# Side-chain changes in a nanobody against a cyanobacterial type I secretion domain

The target was a type I secretion C-terminal target domain-containing protein from Cyanophyceae, possibly a single domain of it.

Target sequence: ADIFRYNSLVDIGDTITDFEVGIDKIDLSELLSGINYSGSNPIDDSYVKFRSLGSDTIVQIDPDGIGSARALNFIRLQNVSAILMNNPDNFIF

Starting nanobody, numbered sequentially along the chain: QVQLVESGGGLVQAGGSLRLSCAASGSISSSYTMGWYRQAPGKQREVVATSWDDGLTFYADSVKGRFTISRDNDKNTVDLQMNNLKPEDTADYYCRASRLSSRAGSYDYWGQGTQVTVSS

Here is the predicted structure of the unmutated complex.
């Protein structure tokens, strides 16, 4: 089991080719703190979103959640289902 | 190992244009993201634009509509066309090729930078 850590929006545009849903985790805790997120569930709060791209998933970061800011295409996960990835157990927040 | 070399920087009047180019030597996997970053004196480095190998792009809000990133995988280059330049675009511009967090291996290559100065 691996932890893939991203510390800020400077790390935007990464590709993970071998993410194992239910085993690996993406650590966004430092990134979310840096954009002043203070809630308990970034997915429910619309700060973390998911978009299918063929067989891949794009993990998106929305810096103000439901506000006017556009969601940013932050991480591409190759061969990962968006439905399965859309689960807080895949993350460290 | 990969070496990145930037070119195209210089002094330009506000409203002008520059084209930055970054050439990579060595092997770059098609799964690398390439991008342009900048750092003004006394400021933190910030992302300007990125391009994934399939053409998906990101632009910082401050440059949208003015800057265009383009990538040529045959030449192993990434270019940044900068139009309608403003004094606040003055910075060192850095090319990056990266795959930051991967079990299969991580890569994070930076160029040495090229200076852009925009005079008022």
């Amino acid at each position: 089991a691996d932890i893939f850590r991203y510390n800020s929006l400077v790390d935007i545009g990464d590709t993970i080719t071998d993410f194992e849903v239910g085993i690996d985790k993406i650590d966004l805790s430092e990134l979310l703190s840096g954009i002043n997120y203070s809630g308990s569930n970034p997915i429910d709060d619309s700060y973390v979103k998911f978009r299918s791209l063929g067989s891949d998933t794009i993990v998106q970061i929305d810096p103000d959640g439901i506000g006017s800011a556009r969601a940013l295409n932050f991480i591409r996960l190759q061969n990962v289902s968006a439905i399965l990835m859309n689960n807080p157990d895949n993350f460290i927040f | 190992q990969v070496q990145l070399v930037e070119s195209g920087g210089g002094l330009v009047q506000a409203g002008g244009s520059l084209r930055l180019s970054c050439a990579a030597s060595g092997s770059i996997s098609s799964s690398y993201t390439m991008g342009w970053y900048r750092q003004a004196p006394g400021k933190q480095r910030e992302v300007v634009a990125t391009s994934w190998d399939d053409g998906l792009t990101f632009y910082a809000d401050s440059v949208k509509g003015r800057f265009t990133i383009s990538r040529d995988n045959d030449k192993n280059t990434v270019d940044l066309q900068m139009n309608n330049l403003k004094p606040e675009d003055t910075a060192d511009y850095y090319c990056r090729a990266s795959r930051l967090s991967s079990r299969a291996g991580s890569y994070d290559y930076w160029g040495q930078g090229t200076q852009v100065t925009v005079s008022s």

All structures and changes in binding described here were predicted computationally, and none was measured.

## 1. L56F

With L56F, predicted binding stayed about level, and the change was not kept. The binder's CDR2 residue Leu56 had only grazed the target's Ile58 and Asn73, whereas phenylalanine packed against Leu53 and Ile58. Other contacts were gained, but the binder's Phe58 lost the target's Leu72, which may have offset them.

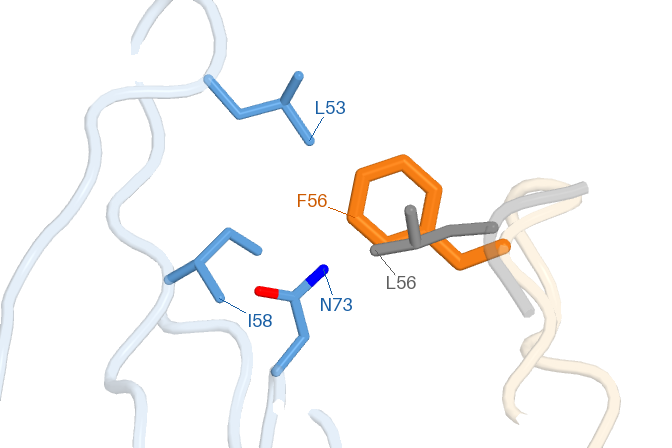
L56F beside target Leu53, Ile58 and Asn73, with the old side chain gray, the new one orange and target residues blue. Here and below, any dashes link polar atoms that lie close in one sampled model; the text counts only contacts that most of the models share.

## 2. S102I and R103H

Following S102I and R103H in CDR3, the nanobody was predicted to bind far more weakly, and no reliable complex emerged. Ser102 had made little contact, but Arg103 had formed salt bridges with the target's Asp2, Asp18, Glu20 and Asp24. Histidine, shorter and mostly uncharged, probably suited this acidic cluster poorly, although the isoleucine could also have contributed.

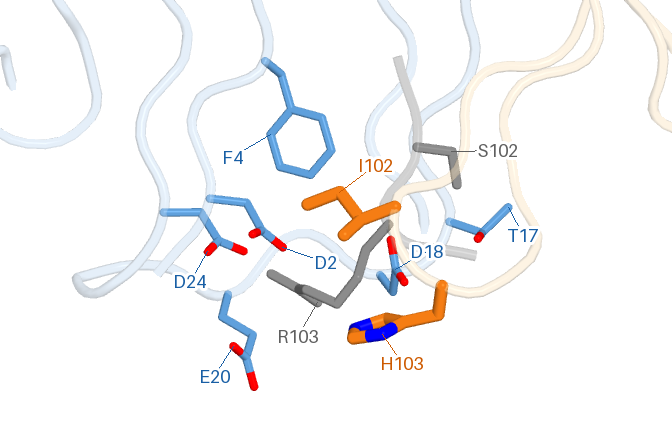
S102I and R103H overlaid on the earlier pose, near target Asp2, Phe4, Asp18, Glu20 and Asp24.

## 3. T33Y and W52S

Taken together, T33Y and W52S appeared to disfavor binding strongly, leaving the modelled pose uncertain. Thr33 in CDR1 and Trp52 in CDR2 had both hydrogen-bonded to the backbone of the target's Gly13, and the tryptophan had also packed against Ile58, Ile75 and Arg76. Crowding by tyrosine or the loss of the indole ring could have been responsible.

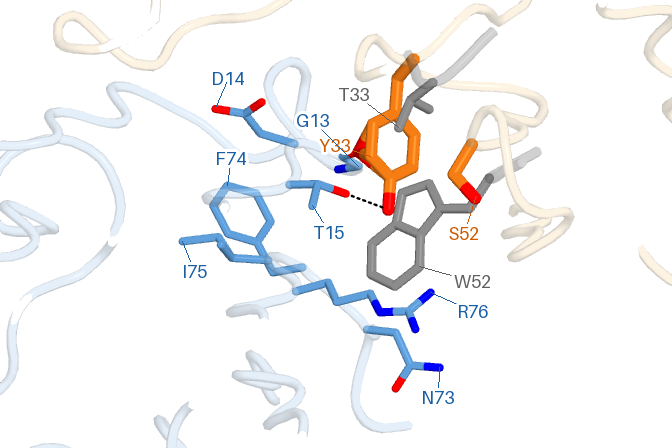
T33Y and W52S near target Gly13, Ile75 and Arg76.

## 4. S101L and R103G

S101L with R103G likely made the nanobody a much looser binder than the working design, with no dependable pose. Ser101 in CDR3 had rested against the target's Phe4 and Tyr6, an aromatic surface that could plausibly accept leucine. Glycine, however, removed the charge facing the acidic cluster and added flexibility. The two effects could not be separated here.

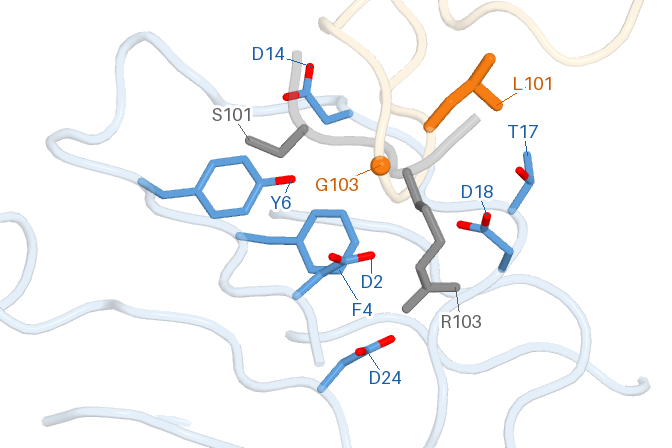
S101L and R103G near target Phe4, Tyr6, Asp2, Asp18 and Asp24.

## 5. A104E

For binding to the target, A104E was predicted to be roughly neutral, and it was not retained. Ala104 in CDR3 had only brushed the target's Thr17 and Asp18, and glutamate made no persistent contact. The added charge presumably faced solvent.

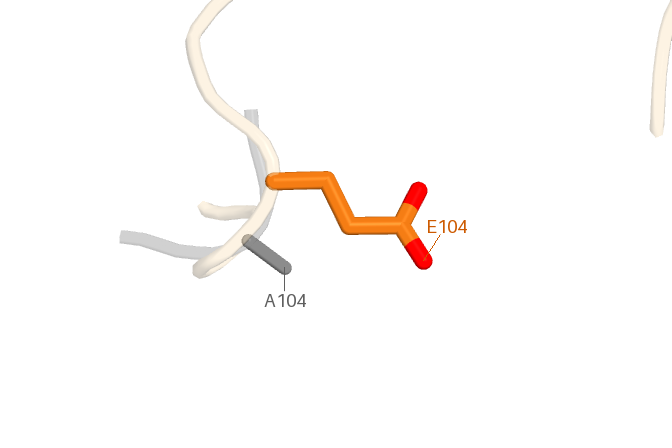
A104E with the old binder overlaid on the new pose, and no target residue close enough to be drawn.

## 6. S101D

Under S101D, predicted binding fell sharply, and the complex could not be placed with confidence. Besides touching the target's Phe4 and Tyr6, Ser101 had hydrogen-bonded through its backbone to Asp14. A carboxylate between aromatic rings and another carboxylate would probably suffer both desolvation and repulsion.

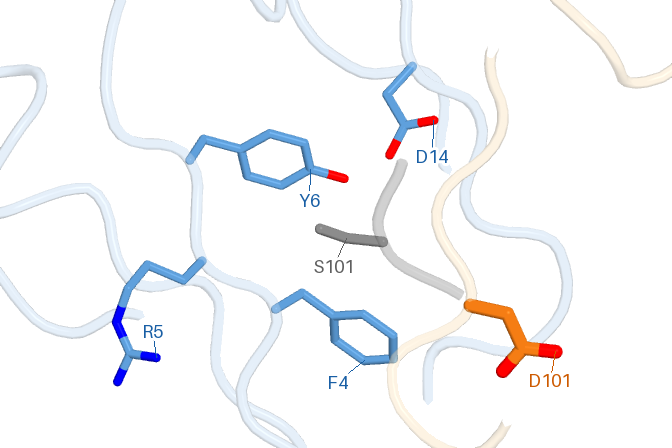
S101D overlaid on the earlier pose, near target Phe4, Tyr6 and Asp14.

## 7. T50D and R103S

After T50D and R103S, the nanobody was expected to bind much more weakly, and its pose was unresolved. Thr50 in CDR2 had lain at the edge of the target's Ile12, a nonpolar neighbor for a new charge, while serine could not replace the salt bridges of Arg103. Both changes also made the binder more negative against an acidic surface.

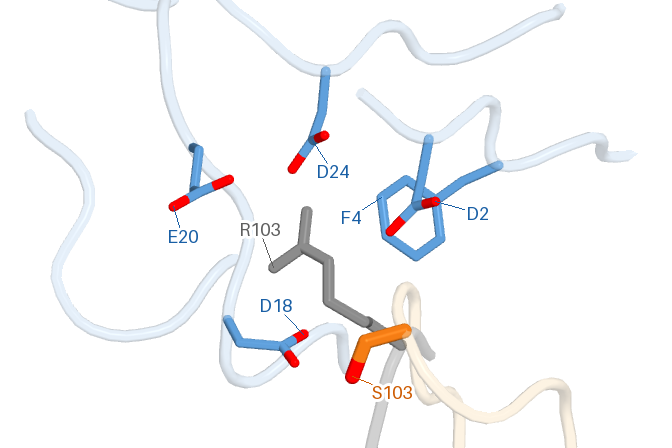
R103S overlaid on the earlier pose, near target Asp2, Asp18, Glu20 and Asp24.

## 8. R96W and L100K

As a pair, R96W and L100K in CDR3 appeared highly unfavorable for binding, yielding no credible model of the complex. Arg96 had formed a salt bridge with the target's Asp11 and a hydrogen bond to the Val10 backbone, while Leu100 had packed against Asp11 and Asp14. Lysine might have suited those aspartates, so the bulky, uncharged tryptophan was the likelier, though unproven, cause.

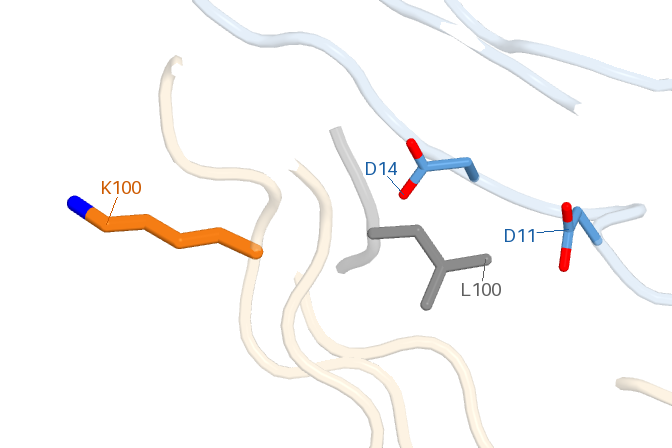
L100K overlaid on the earlier pose, near target Asp11 and Asp14.

## 9. L100N and R103N

L100N and R103N likely made the nanobody a looser binder, by a plain but less severe margin, and no trustworthy pose was found. Asparagine offered less nonpolar surface than Leu100 had presented to the target's Asp11 and Asp14, and none of the charge that Arg103 had supplied. Either loss may have mattered.

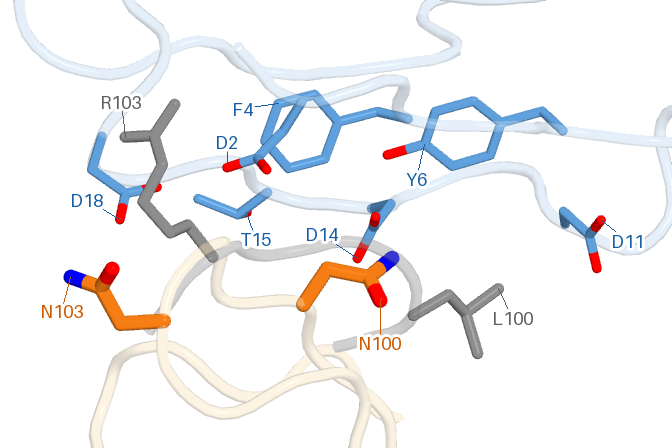
L100N and R103N overlaid on the earlier pose, near target Asp2, Asp11, Asp14 and Asp18.

## 10. L56F and F58Y

The combination of L56F and F58Y in CDR2 was predicted to benefit binding, and this candidate became the working design. Phe56 again packed against the target's Leu53 and Ile58, and the binder's Trp52 again gained Phe74. This time the contacts of binder position 58 with Ile12 and Leu72 both survived. Since L56F alone had been neutral, the tyrosine seemed to make the difference, perhaps jointly with Phe56, although its hydroxyl had no evident partner.

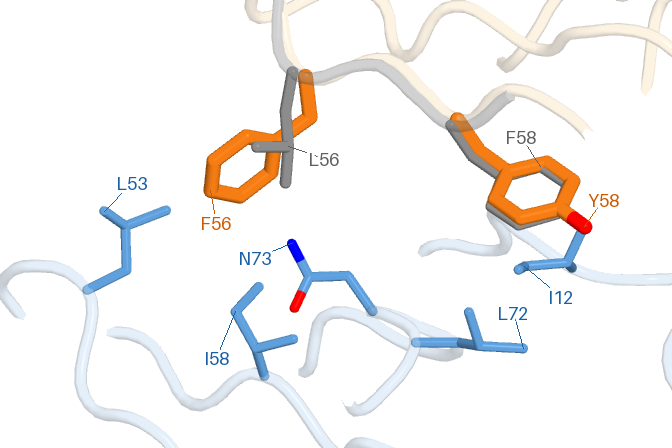
L56F and F58Y near target Ile12, Leu53, Ile58, Leu72 and Asn73.

## 11. Y58V and R103N

With Y58V and R103N, computed binding dropped steeply, and no convincing pose remained. Valine was probably too short to span the target's Ile12 and Leu72 as Tyr58 had, and asparagine could not pair ionically with the acidic cluster. Their separate contributions were unknown.

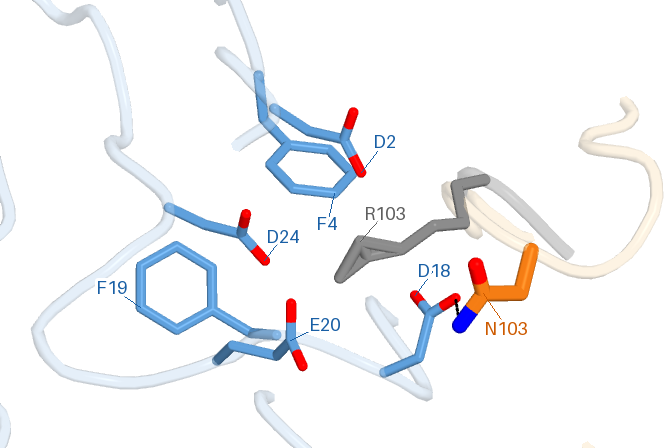
R103N near target Asp2, Asp18, Glu20 and Asp24.

## 12. D54I

Following D54I, the nanobody was predicted to bind more strongly, and the change was carried forward. Asp54 in CDR2 had formed a salt bridge with the target's Arg76, against which isoleucine packed instead. The binder's Phe56 gained contact with Asn73, while its Leu100 lost packing against Asp14. Exposed salt bridges often contribute little, and nonpolar contact may have been worth more here.

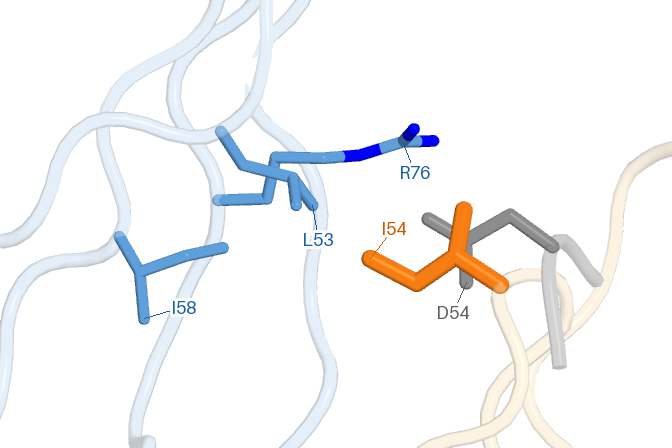
D54I near target Leu53, Ile58 and Arg76.

## 13. W52V and R103D

Together, W52V and R103D appeared to disfavor binding heavily, and the modelled complex was unreliable. Trp52 had covered the target's Ile12, Gly13, Asn73, Phe74 and Ile75, far more surface than valine could reach. Aspartate at binder position 103 brought like charge to the acidic cluster. Either change might have sufficed.

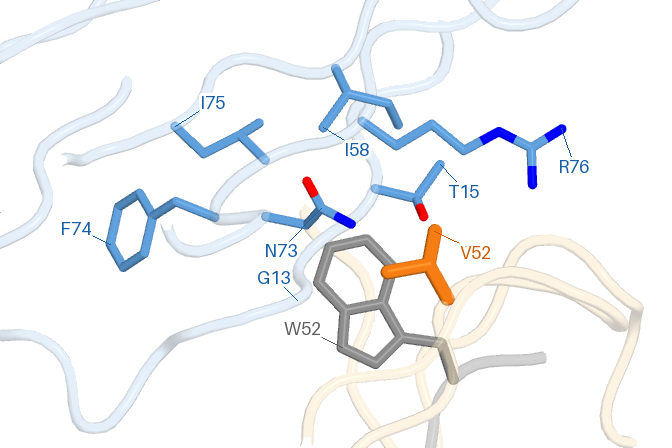
W52V near target Gly13, Asn73, Phe74 and Ile75.

## 14. S102T and R103S

S102T with R103S likely left the nanobody a looser binder than the working design. Thr102, like the serine before it, hardly met the target. Ser103 kept a backbone hydrogen bond to the target's Asp18 but none of the salt bridges, and the binder's Ser101 lost its bond to Asp14. With so conservative a change at 102, the missing arginine was the more plausible cause.

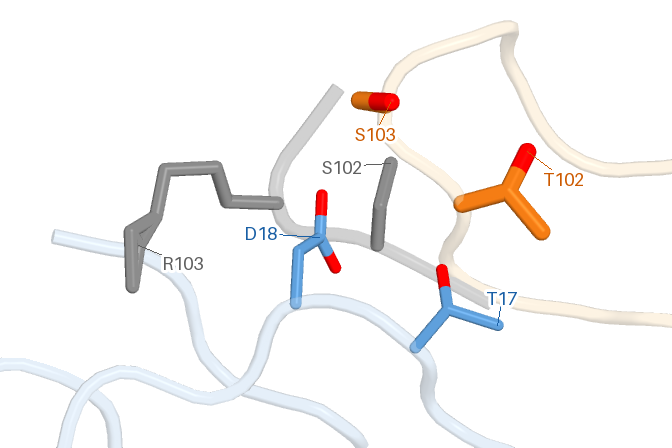
S102T and R103S near target Thr17 and Asp18, with the old binder overlaid on the new pose.

## 15. S98N

For predicted binding, S98N was beneficial, and it entered the working design. Ser98 in CDR3 had made no lasting contact, whereas the longer amide hydrogen-bonded to the target's Asp14 and Ile12 backbone and packed against Gly13. The binder's Arg99 also engaged Asp14, including through a salt bridge. These gains apparently outweighed the loss of Ser101's bond to the target's Asp14 and of Arg103's bonds to Asp2 and the Asp18 backbone.

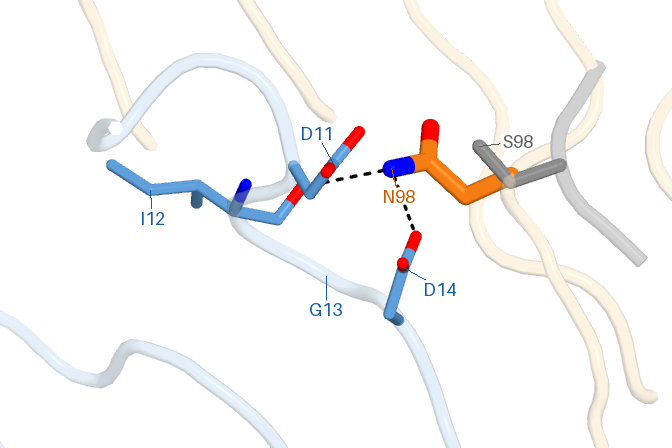
S98N near target Asp11, Ile12, Gly13 and Asp14.

## 16. T33V

With T33V, predicted binding declined greatly. Valine, similar to threonine in shape, packed against the target's Gly13 and Asp14 but lacked the hydroxyl that had bonded to the Gly13 backbone. The binder's Asn98 also lost Ile12 and Gly13, and its Ile54 lost Leu53. New hydrogen bonds elsewhere did not compensate, suggesting that the hydroxyl helped to seat this target loop.

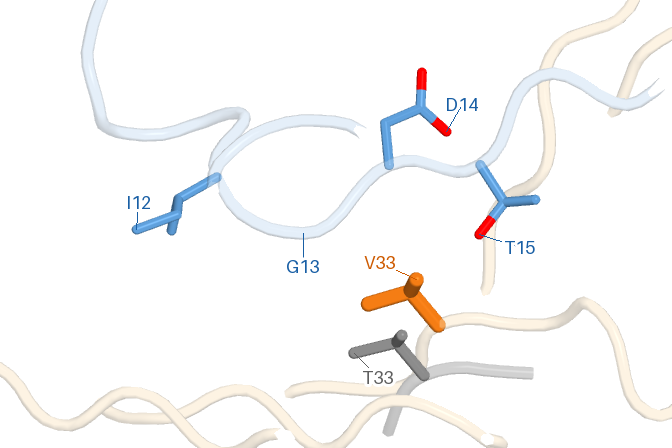
T33V near target Ile12, Gly13, Asp14 and Thr15.

## 17. T33Y

After T33Y alone, the nanobody was expected to bind far more weakly, with no well-defined pose. Tyrosine carries a hydroxyl, but at the end of a ring probably too large for the space beside the target's Gly13. This change could therefore have accounted for the result of candidate 3 without W52S.

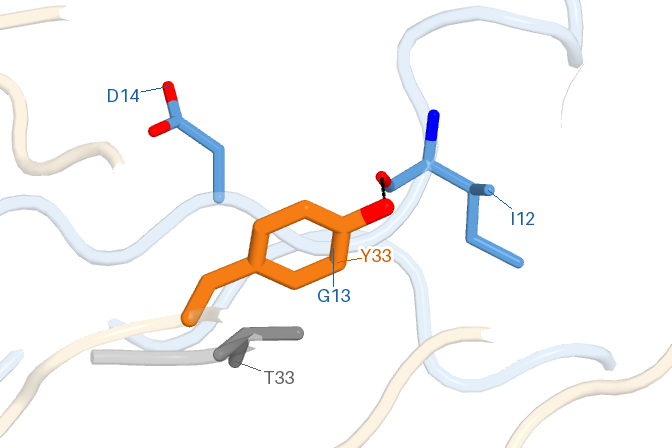
T33Y near target Ile12, Gly13 and Asp14.

## 18. S102F

Taken on its own, S102F appeared to disfavor binding strongly. Ser102 had skimmed the target's Thr17 and Asp18, whereas phenylalanine packed against Asp2 and Phe4. The binder's Arg99 and Leu100 found new contacts, but Asn98 lost the target's Ile12 and Gly13, and Arg99 lost its backbone bond to Asp14. The ring seemed to gain its packing by displacing CDR3.

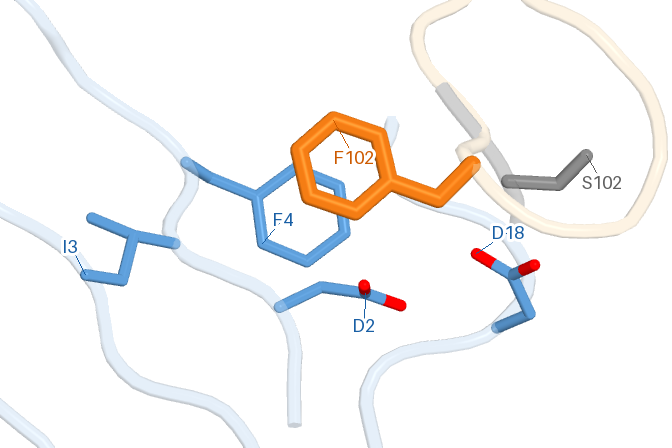
S102F near target Asp2, Phe4 and Asp18, with the old binder overlaid on the new pose.

## 19. L100V and S101L

L100V with S101L likely made the nanobody a tighter binder, and both were kept. Val100 only grazed the target's Thr15 and Thr17, against which leucine had packed. Leu101 preserved the serine's backbone bonds to those threonines and added packing against Phe4 and Ile16. The binder's Tyr32 gained Thr15 and Gln78, and its Arg99 gained packing against Asp11, although Asn98 and Arg99 shed some other contacts. The new hydrophobic packing was a plausible but unisolated cause, and suggested that R103G had been the liability in candidate 4.

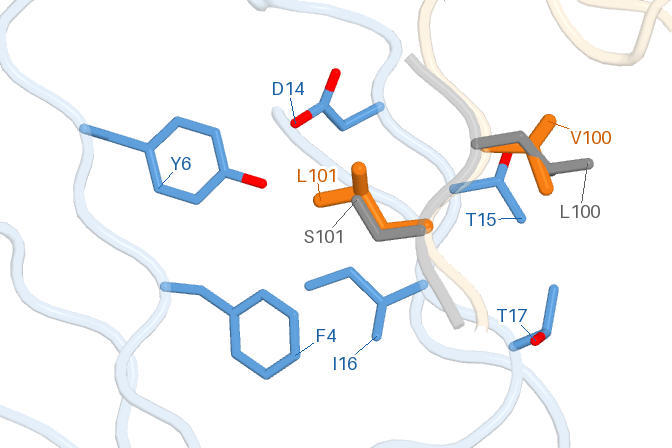
L100V and S101L near target Phe4, Thr15, Ile16 and Thr17.

## The resulting design and the target's preferences

Candidate 19 was the best overall, with a confidently modelled interface and far better predicted binding than the starting nanobody. It carried D54I, L56F, F58Y, S98N, L100V and S101L.

Final sequence: QVQLVESGGGLVQAGGSLRLSCAASGSISSSYTMGWYRQAPGKQREVVATSWDIGFTYYADSVKGRFTISRDNDKNTVDLQMNNLKPEDTADYYCRANRVLSRAGSYDYWGQGTQVTVSS

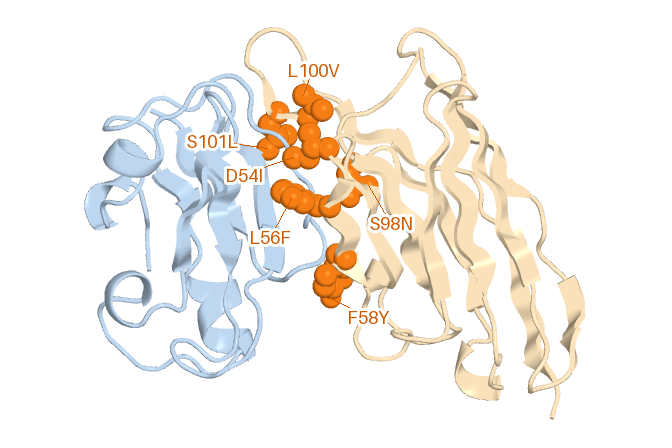
The final complex, with the target pale blue, the binder pale orange and side chains that differ from the start as orange spheres.

The predictions favored short polar side chains against the backbone of the target's loop, with Thr33 bonding to Gly13 and Asn98 to Ile12. The framework residues Tyr37 and Val47, never varied, met the target's Val10 and Ile12. Acidic patches were matched by the binder's arginines: Arg96 at Asp11, Arg99 at Asp11 and Asp14, and Arg103 at Asp2, Asp18, Glu20 and Asp24. Every candidate lacking Arg103 fared worse, though each carried a second change.

On the target's strands, the predictions favored aromatic and aliphatic packing: Trp52 against Asn73, Phe74 and Ile75, Ile54 against Leu53, Phe56 against Arg51, Ile58 and Asn73, and Tyr58 against Leu72. The binder's Asp53 paired with Arg76. In CDR3, Leu101 lay against the target's Phe4 and Ile16 while its backbone bonded to Thr15 and Thr17.

The predictions argued against removing the hydroxyl or adding a ring at binder position 33, placing an acid at 101, or placing a bulky aromatic at 102. Less conclusively, they also disfavored shrinking Trp52 or Tyr58 and giving up Arg96 or Arg103.